# Substitutions in an antibody Fv against a bacterial helix-turn-helix protein

The target is a putative DNA-binding helix-turn-helix protein from bacteria: MTRDRTPDNLKAVGARLRAARLALGLSQKDLYEPLDVKAATWNHWESGKRLPDPMVMARLKELHGITTDWIYAGDASALPFALARTLMKAAS

The starting Fv, numbered sequentially along its heavy (H:) and light (L:) chains, is: VH: QVQLQESGPGLVKPSETLSLTCTVSGGSMKGYRWSWVRQPPGKGLEWIGYIYYSGSTNYNPSLKSRLTISVDMSKSQFSLTLSSATAADTAVYYCARPLNIYLQIVLGYWGQGTLVTVSS VL: DIVMTQSPLSLPVTPGEPASISCRSSQSLVNELGLNLLAWYLQKPGQSPQLLIYLADDRASGVPDRFSGSGSGTDFTLKISRVEAEDVGVYYCMQGVQTPYTFGQGTRLEIK

This is the structural model for those sequences.
């Protein structure tokens, strides 16, 4: 049973994408341009209006180590340590 | 250990194009923002802009109309051109890389700098 | 543009004594995650800038623990608990919250 596209799940996924980008210190443009994603589409992903495309998120993982477990499930256990540390500093 | 080295002509005539190259060794360019910063003699630091390794750029608005930053991944280089040079462009130019791939806004590695003088 | 204002601009210090440098920004340096995007650099005579502190209070690798950063929002401080001769140079703060990224005007630390 999947609930991947409920409003609350989409907001949580978008918030985690945004948090990872901000922790890296990158702009939306830094990410959406090399990934061939339109600015409006990326903004819809971060705001939780649409589910991020899994193939694009796989490329993001390859490029910056942002794991799909983090994006889609909120599991930080496999994030690179430096990224996880910045996210923890932000939460405190 | 990553190292950055600026190169290019030290003397540029007014109205001509200032051109510099940063050569990166000891590490990959992939995944990083590559930055230029300048310092007029005896003065403070001014951020010029960066290029993300994939080609996306961000320029200081004060220089944007004259500025081009480019990257050549095959040569491990990124470059700066500043057209219509004036005496105000006389400065030591530094290239810089982020501290690590997970914190791109912090300039952790700097080249030694190269002085460019704009004079007749 | 975010204006970064440092004080003092000139800081003569007796060796072994503490030093403190202030950096104030015209806008908050807190990003949407709550991180303070403020870094401190030292430029020793004849050298390139080197990173000392990032995210307001994190020391870069190899930086002695006599250097510490503090502050949040618009007011930040760099402290040196006991100044040594090798600490001479110009200290710059830099904001990374929005482009154009901007530096303070610099604080020249000298041994008196």
């Amino acid at each position: 049973m999947t609930r991947d596209r409920t409003p609350d799940n989409l907001k949580a996924v978008g918030a985690r994408l945004r948090a990872a980008r901000l922790a890296l210190g990158l702009s939306q443009k830094d990410l959406y341009e090399p990934l061939d994603v339109k600015a409006a589409t990326w903004n819809h992903w971060e705001s939780g209006k649409r589910l991020p495309d899994p193939m694009v998120m796989a490329r993001l993982k390859e490029l910056h180590g942002i794991t799909t477990d983090w994006i889609y499930a909120g599991d930080a256990s496999a994030l690179p340590f430096a990224l996880a540390r910045t996210l923890m500093k932000a939460a405190s | 250990q990553v190292q950055l080295q600026e190169s290019g002509p030290g003397l540029v005539k007014p109205s001509e194009t200032l051109s510099l190259t940063c050569t990166v060794s000891g590490g990959s360019m992939k995944g990083y923002r590559w930055s230029w910063v300048r310092q007029p003699p005896g003065k403070g630091l001014e951020w010029i802009g960066y290029i993300y390794y994939s080609g996306s750029t961000n320029y200081n608005p004060s220089l944007k109309s004259r500025l081009t930053i480019s990257v050549d991944m095959s040569k491990s280089q990124f470059s700066l051109t500043l057209s219509s040079a004036t005496a105000a462009d006389t400065a030591v130019y530094y290239c810089a890389r982020p501290l690590n791939i997970y914190l791109q806004i912090v300039l952790g590695y700097w080249g030694q700098g190269t002085l460019v003088t704009v004079s007749s | 543009d975010i204006v970064m204002t440092q004080s003092p601009l000139s800081l003569p210090v007796t060796p072994g004594e503490p030093a403190s440098i202030s950096c104030r920004s015209s806008q908050s340096l807190v990003n949407e995650l709550g991180l303070n995007l403020l870094a401190w650099y030292l430029q020793k005579p004849g050298q390139s800038p080197q990173l000392l502190i990032y995210l307001a209070d994190d020391r870069a690798s190899g930086v002695p623990d006599r250097f510490s950063g503090s502050g949040s929002g618009t007011d930040f401080t760099l402290k040196i608990s006991r100044v040594e001769a090798e600490d001479v140079g110009v200290y710059y703060c830099m904001q990374g919250v929005q482009t154009p990224y901007t530096f303070g005007q610099g604080t020249r630390l000298e041994i008196k």

All structures and binding outcomes here are computed predictions, not measurements.

## L:Leu33 to Phe

Would L:Leu33 to Phe, in CDR-L1, change binding relative to the reference, our best design so far?

Prediction: Yes, binding is far weaker. The leucine nestles against Ala19, Leu22, Ala23 and Ala90 of the target (whose residues carry no prefix). The mutant cannot be placed reliably, perhaps because a rigid ring overfills this helical patch.

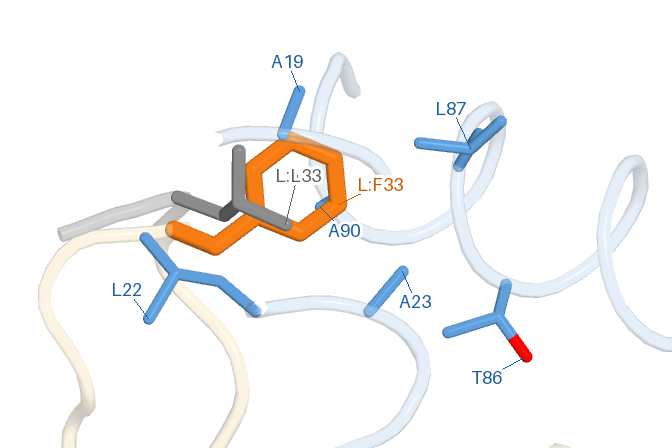
L:Leu33 to Phe near Ala19, Leu22, Ala23 and Ala90, with the old side chain gray, the new one orange and target residues blue. The close-ups each come from a single predicted structure, whose polar contacts are dashed; the discussion ignores those that don't recur across predictions.

## H:Gln104 to Val

Is the Fv a worse binder after H:Gln104 to Val, in CDR-H3?

Prediction: Yes, it binds worse. Glutamine lies against Leu24 and Leu26, and its backbone hydrogen-bonds to that of Leu24. Valine keeps only the Leu26 contact, and H:Arg33 trades its Gly25 hydrogen bond and Asp30 salt bridge for other hydrogen bonds. Branching near the backbone may unsettle the loop.

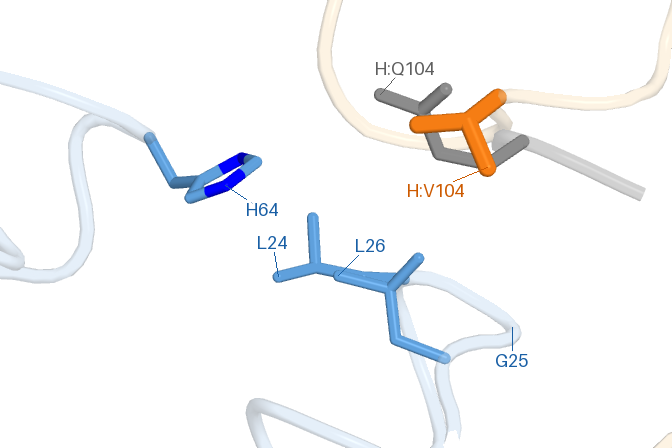
H:Gln104 to Val beside Leu24, Gly25 and Leu26.

## H:Tyr102 to Leu

Does H:Tyr102 to Leu, in CDR-H3, make the Fv less sticky?

Prediction: Yes, much less sticky. Tyrosine covers a nonpolar patch formed by Leu24, Pro80, Ala82 and Leu83. With leucine no dependable binding position emerges, suggesting that the patch needs the ring's breadth.

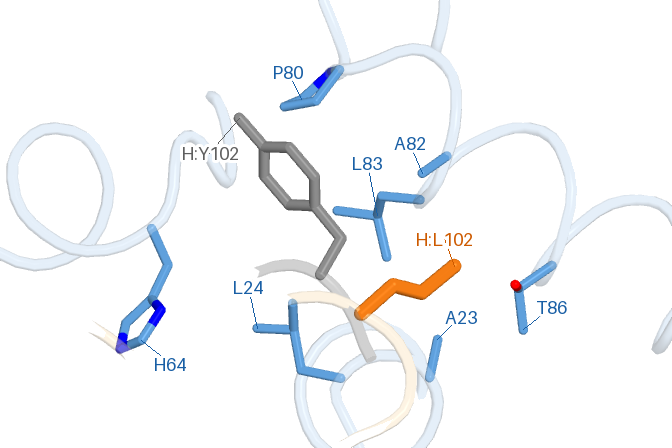
H:Tyr102 to Leu near Leu24, Pro80, Ala82 and Leu83.

## H:Ile101 to Pro

How does H:Ile101 to Pro, in CDR-H3, compare with the reference?

Prediction: It probably matches it. Isoleucine only grazes Leu24, Leu63 and His64, and proline still brushes Leu24 and His64, so there seems little to lose. The reference keeps isoleucine.

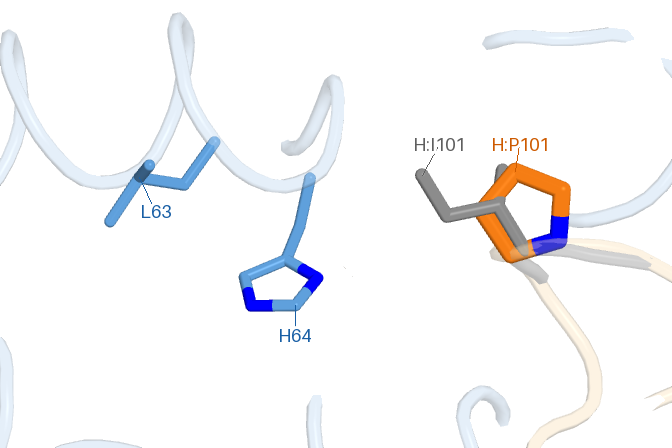
H:Ile101 to Pro near Leu63 and His64.

## H:Ile105 to Val

Would H:Ile105 to Val, in CDR-H3, make the Fv bind any differently?

Prediction: Yes, more weakly. Isoleucine rests on Gly25 in a target loop, which valine hardly reaches, and H:Tyr52 loses contact with Pro34. Valine may give up contact while offering no new chemistry in return.

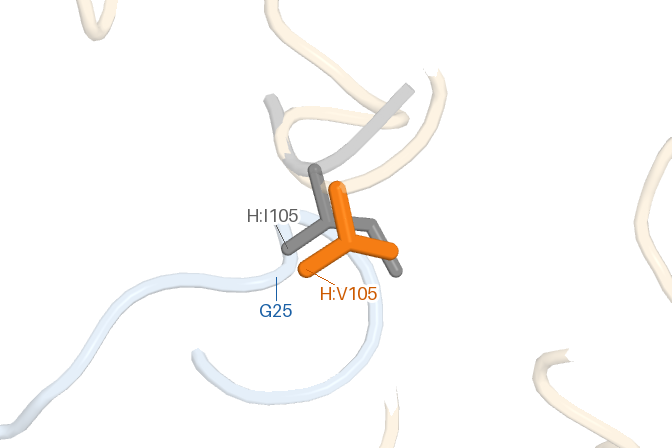
H:Ile105 to Val beside Gly25.

## H:Tyr53 to Ala

Does H:Tyr53 to Ala, in CDR-H2, make a poorer binder?

Prediction: Yes, it binds worse. Tyrosine leans on Leu63, whereas alanine makes no lasting contact. Neighboring H:Tyr52 lets go of His64, and H:Arg33 of Leu26. New contacts elsewhere apparently do not compensate.

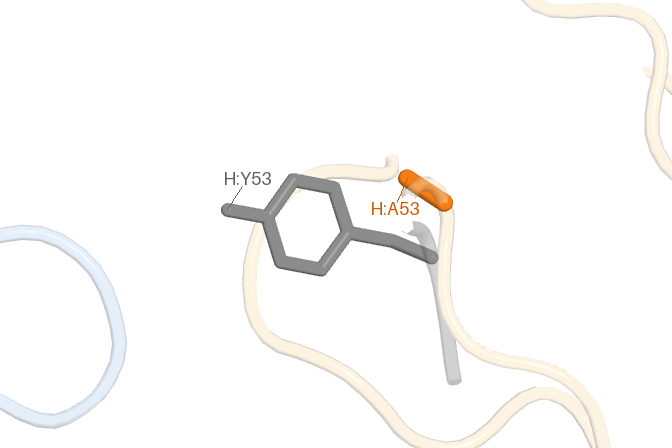
H:Tyr53 to Ala, with the old binder laid onto the new pose.

## L:Asp57 to Tyr

With L:Asp57 to Tyr, in CDR-L2, does the Fv lose stickiness?

Prediction: Yes, it is less sticky. Aspartate forms a salt bridge with Lys89. Neutral tyrosine finds no steady partner, and L:Leu55 also loses its contact with that lysine. Charge pairing likely matters more than size here.

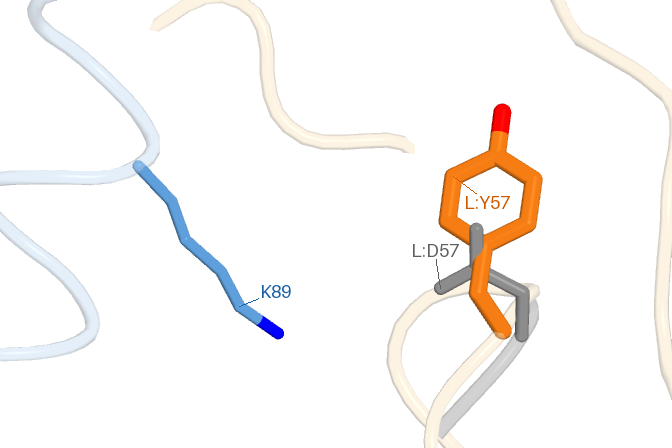
L:Asp57 to Tyr beside Lys89.

## L:Leu35 to Tyr

How does L:Leu35 to Tyr, in CDR-L1, fare against the reference?

Prediction: It probably underperforms by a wide margin. Leucine sits against Lys89 and Ala90 on a target helix. The mutant's placement is uncertain, and the larger ring may simply not fit.

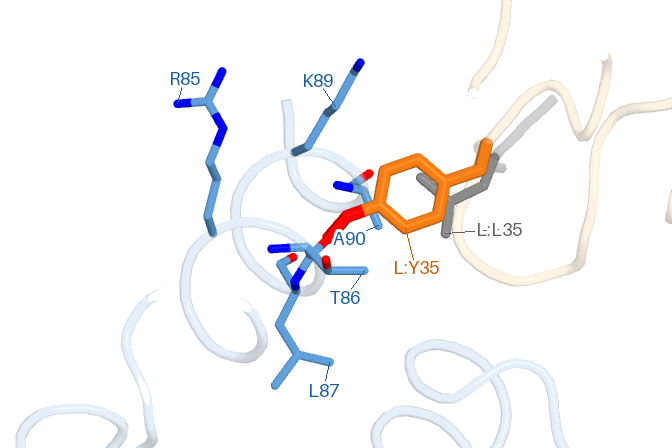
L:Leu35 to Tyr near Thr86, Lys89 and Ala90.

## L:Leu35 to Ala

Would L:Leu35 to Ala, at the same position, alter binding?

Prediction: Yes, binding is far weaker, again without a trustworthy model of the complex. Alanine presumably falls short of Lys89 and Ala90. Taken with tyrosine, this points to a site that needs a medium-sized nonpolar side chain.

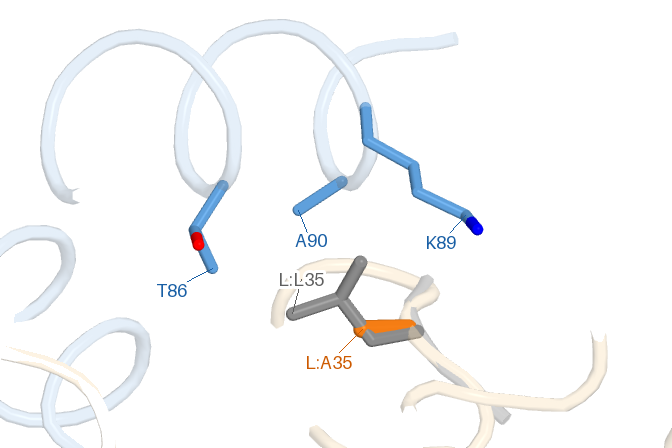
L:Leu35 to Ala near Thr86, Lys89 and Ala90.

## H:Ile105 to Asn

Is the Fv a worse binder after H:Ile105 to Asn, in CDR-H3?

Prediction: No, it binds better, and this mutant becomes the reference. Like valine, asparagine only skims Gly25 and costs the contact between H:Tyr52 and Pro34, so contacts do not explain their opposite outcomes. A polar amide may better suit the exposed backbone of a glycine.

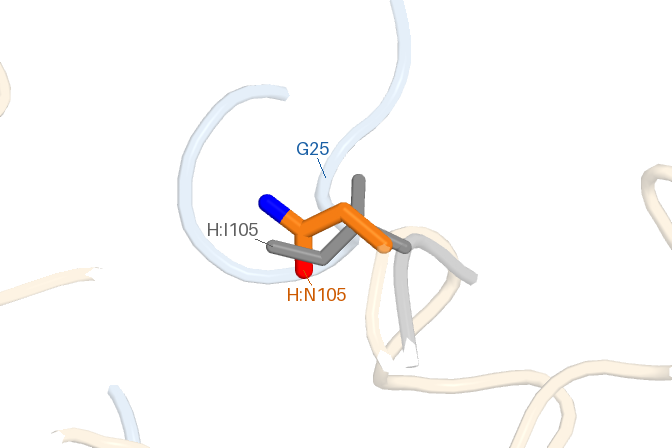
H:Ile105 to Asn beside Gly25.

## H:Ser54 to Thr

Does H:Ser54 to Thr, in CDR-H2, leave the Fv less sticky?

Prediction: Yes, far less sticky. Both residues lie against Pro34, and no contact change accounts for the drop. The added methyl group might strain the antibody loop.

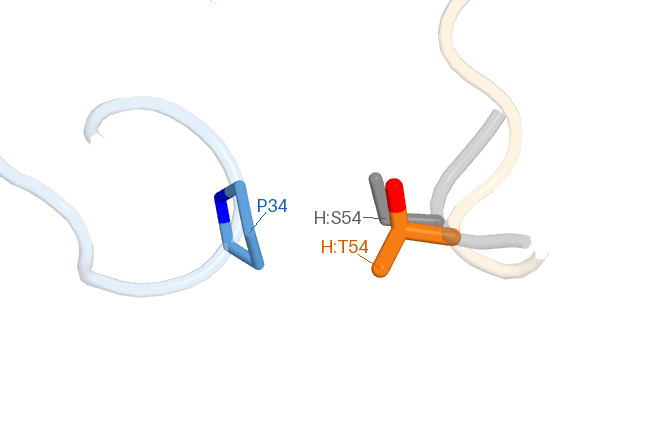
H:Ser54 to Thr beside Pro34.

## H:Gln104 to Asn

How does H:Gln104 to Asn, in CDR-H3, measure up to the reference?

Prediction: It probably underperforms. The backbone hydrogen bond to Leu24 survives, but the shorter residue lies against Gly25 and Leu26 instead of Leu24 and Leu26. In this setting, glutamine's extra reach may help.

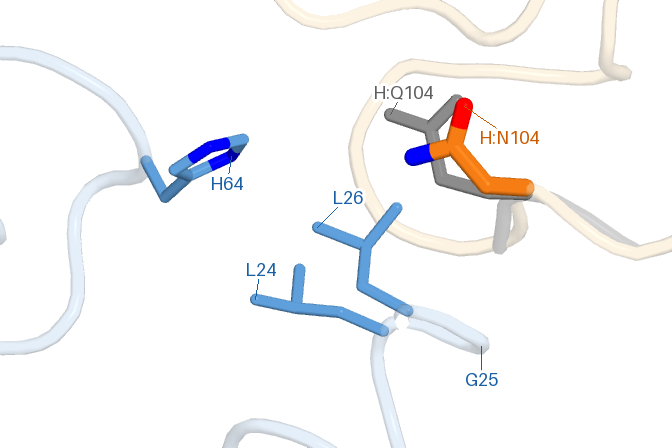
H:Gln104 to Asn beside Leu24, Gly25 and Leu26.

## H:Ser56 to Glu

Would H:Ser56 to Glu, in CDR-H2, change how the Fv binds?

Prediction: Yes, it binds far more weakly. Serine lightly brushes Lys29, Asp30 and Glu33. Glutamate reaches Lys29 but brings its negative charge close to both acidic residues. Repulsion likely outweighs the new CDR-H3 contacts with His64.

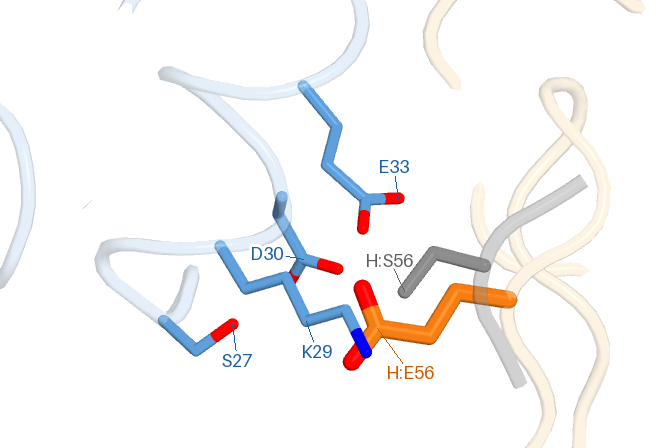
H:Ser56 to Glu near Lys29, Asp30 and Glu33.

## H:Gly31 to Leu

Does H:Gly31 to Leu, in CDR-H1, give a worse binder?

Prediction: No, it binds better and becomes the reference, retaining H:Asn105. Glycine scarcely meets His64, while leucine settles against Leu63, a nonpolar pairing that plausibly explains the gain. H:Tyr102 also hydrogen-bonds to the His64 backbone, although H:Tyr52 loses its bond to His64 and H:Ser54 leaves Pro34.

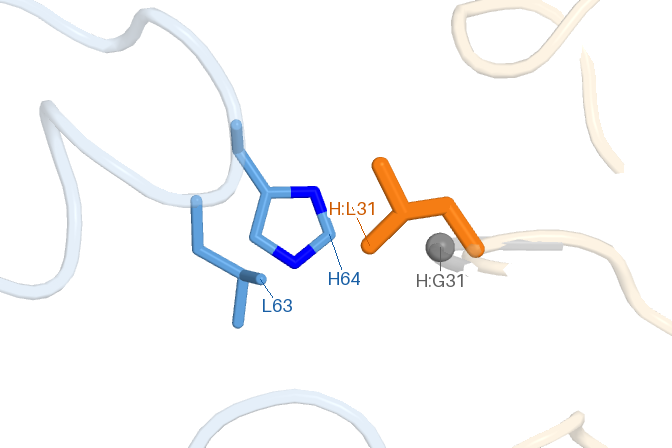
H:Gly31 to Leu beside Leu63 and His64.

## L:Gly96 to Ser

With L:Gly96 to Ser, in CDR-L3, does the Fv become less sticky?

Prediction: No, it becomes stickier, and the reference adopts this substitution too. Neither residue touches the target consistently, but H:Asn105 now hydrogen-bonds to the Gly25 backbone. Serine may act indirectly by steadying the neighboring loops.

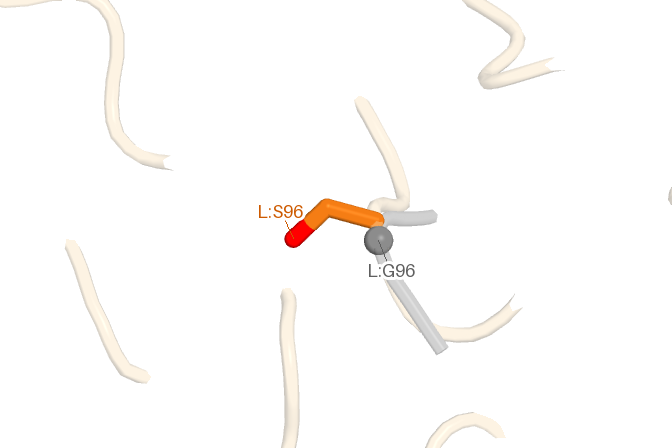
L:Gly96 to Ser, with no target residue close enough to draw.

## H:Gln104 to Asn, with H:Leu31 and L:Ser96 present

How does H:Gln104 to Asn compare with the current reference?

Prediction: It probably matches it, so glutamine stays. Asparagine keeps the Leu24 backbone bond and the Leu26 contact, but no longer rests on Leu24. H:Leu31 gains contact with His64, while H:Asn105 loses its bond to Gly25. The same substitution was unfavorable earlier, so its cost seems to depend on the rest of the design.

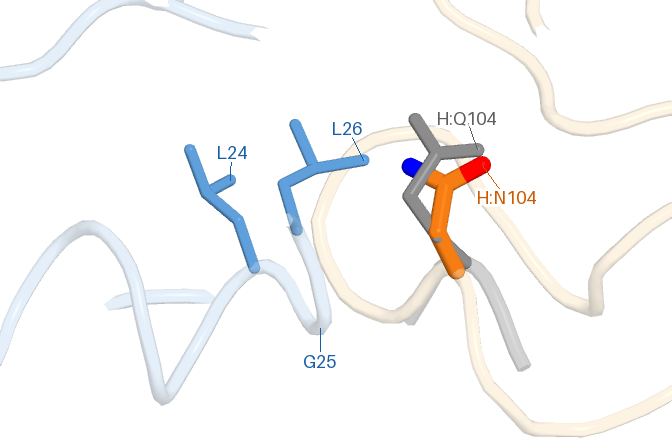
H:Gln104 to Asn near Leu24, Gly25 and Leu26.

## L:Leu29 to Val

Would L:Leu29 to Val, in CDR-L1, make any difference to binding?

Prediction: No, essentially none, and leucine stays. Neither residue makes a persistent target contact. L:Leu35 gains contact with Thr86 and H:Asn105 loses its Gly25 bond, suggesting that this bond alone is not decisive.

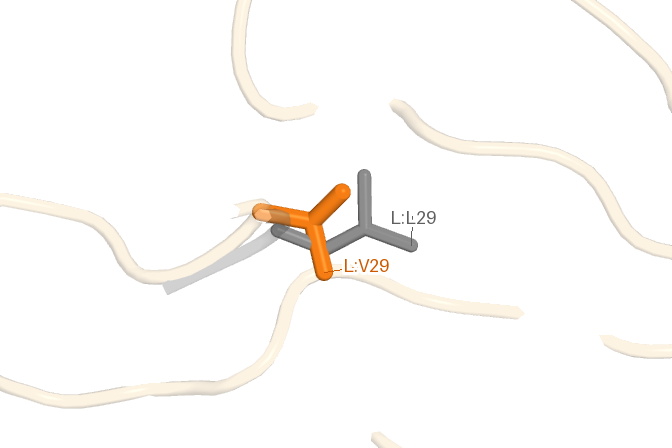
L:Leu29 to Val, with no target residue close enough to draw.

## L:Asp58 to Asn

Is the Fv a worse binder after L:Asp58 to Asn, in CDR-L2?

Prediction: Yes, it binds worse. Aspartate forms salt bridges with both Arg85 and Lys89, whereas asparagine manages only a hydrogen bond to Lys89. The two are nearly the same shape, so the lost charge is the likely cause.

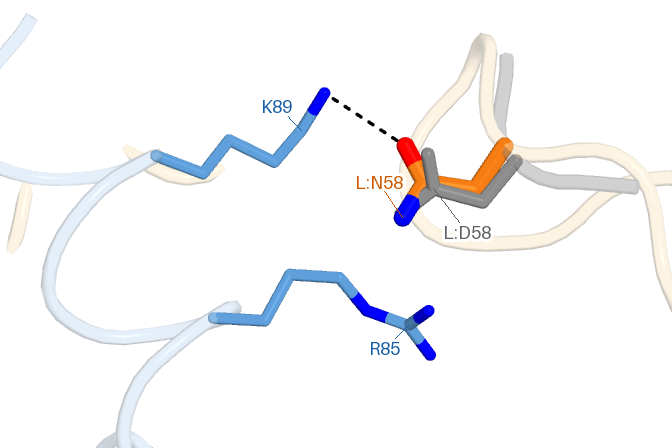
L:Asp58 to Asn beside Arg85 and Lys89.

## What does this target want from a binder?

The best design combines H:Ile105 to Asn, H:Gly31 to Leu and L:Gly96 to Ser. Its interface is modelled with confidence, and it is predicted to bind far better than the start.

Its sequence is: VH: QVQLQESGPGLVKPSETLSLTCTVSGGSMKLYRWSWVRQPPGKGLEWIGYIYYSGSTNYNPSLKSRLTISVDMSKSQFSLTLSSATAADTAVYYCARPLNIYLQNVLGYWGQGTLVTVSS VL: DIVMTQSPLSLPVTPGEPASISCRSSQSLVNELGLNLLAWYLQKPGQSPQLLIYLADDRASGVPDRFSGSGSGTDFTLKISRVEAEDVGVYYCMQSVQTPYTFGQGTRLEIK

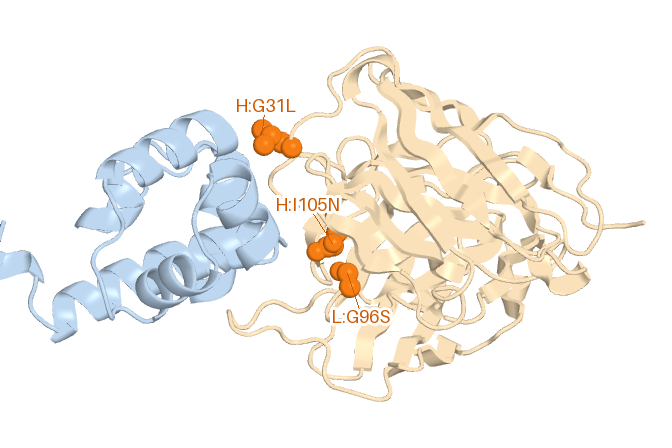
The final complex, with the target pale blue, the binder pale orange and side chains that differ from the start as orange spheres.

The predictions favor closely fitted side chains on the nonpolar patches: L:Leu33 against Ala19, Leu22, Ala23 and Ala90; L:Leu35 against Lys89 and Ala90; H:Tyr102 across Leu24, Pro80, Ala82 and Leu83; and H:Leu31 on Leu63, with H:Tyr53 retained.

They also favor complementary charges, with L:Asp57 and L:Asp58 facing Lys89 and Arg85. The modelled pairs of L:Glu32 with Arg18 and H:Arg33 with Asp30 follow that pattern, though neither was tested by substitution. Along Leu24 to Leu26, the preference is for backbone hydrogen bonding and polar amides, supplied by H:Gln104 and H:Asn105, with L:Ser96 apparently helping indirectly.

The predictions argue against rings in place of L:Leu33 or L:Leu35, shrinking L:Leu35 or either tested tyrosine, and neutralizing the CDR-L2 aspartates. They also disfavor added negative charge near Asp30 and Glu33, valine in place of H:Gln104 or H:Asn105, and even the small step from H:Ser54 to Thr.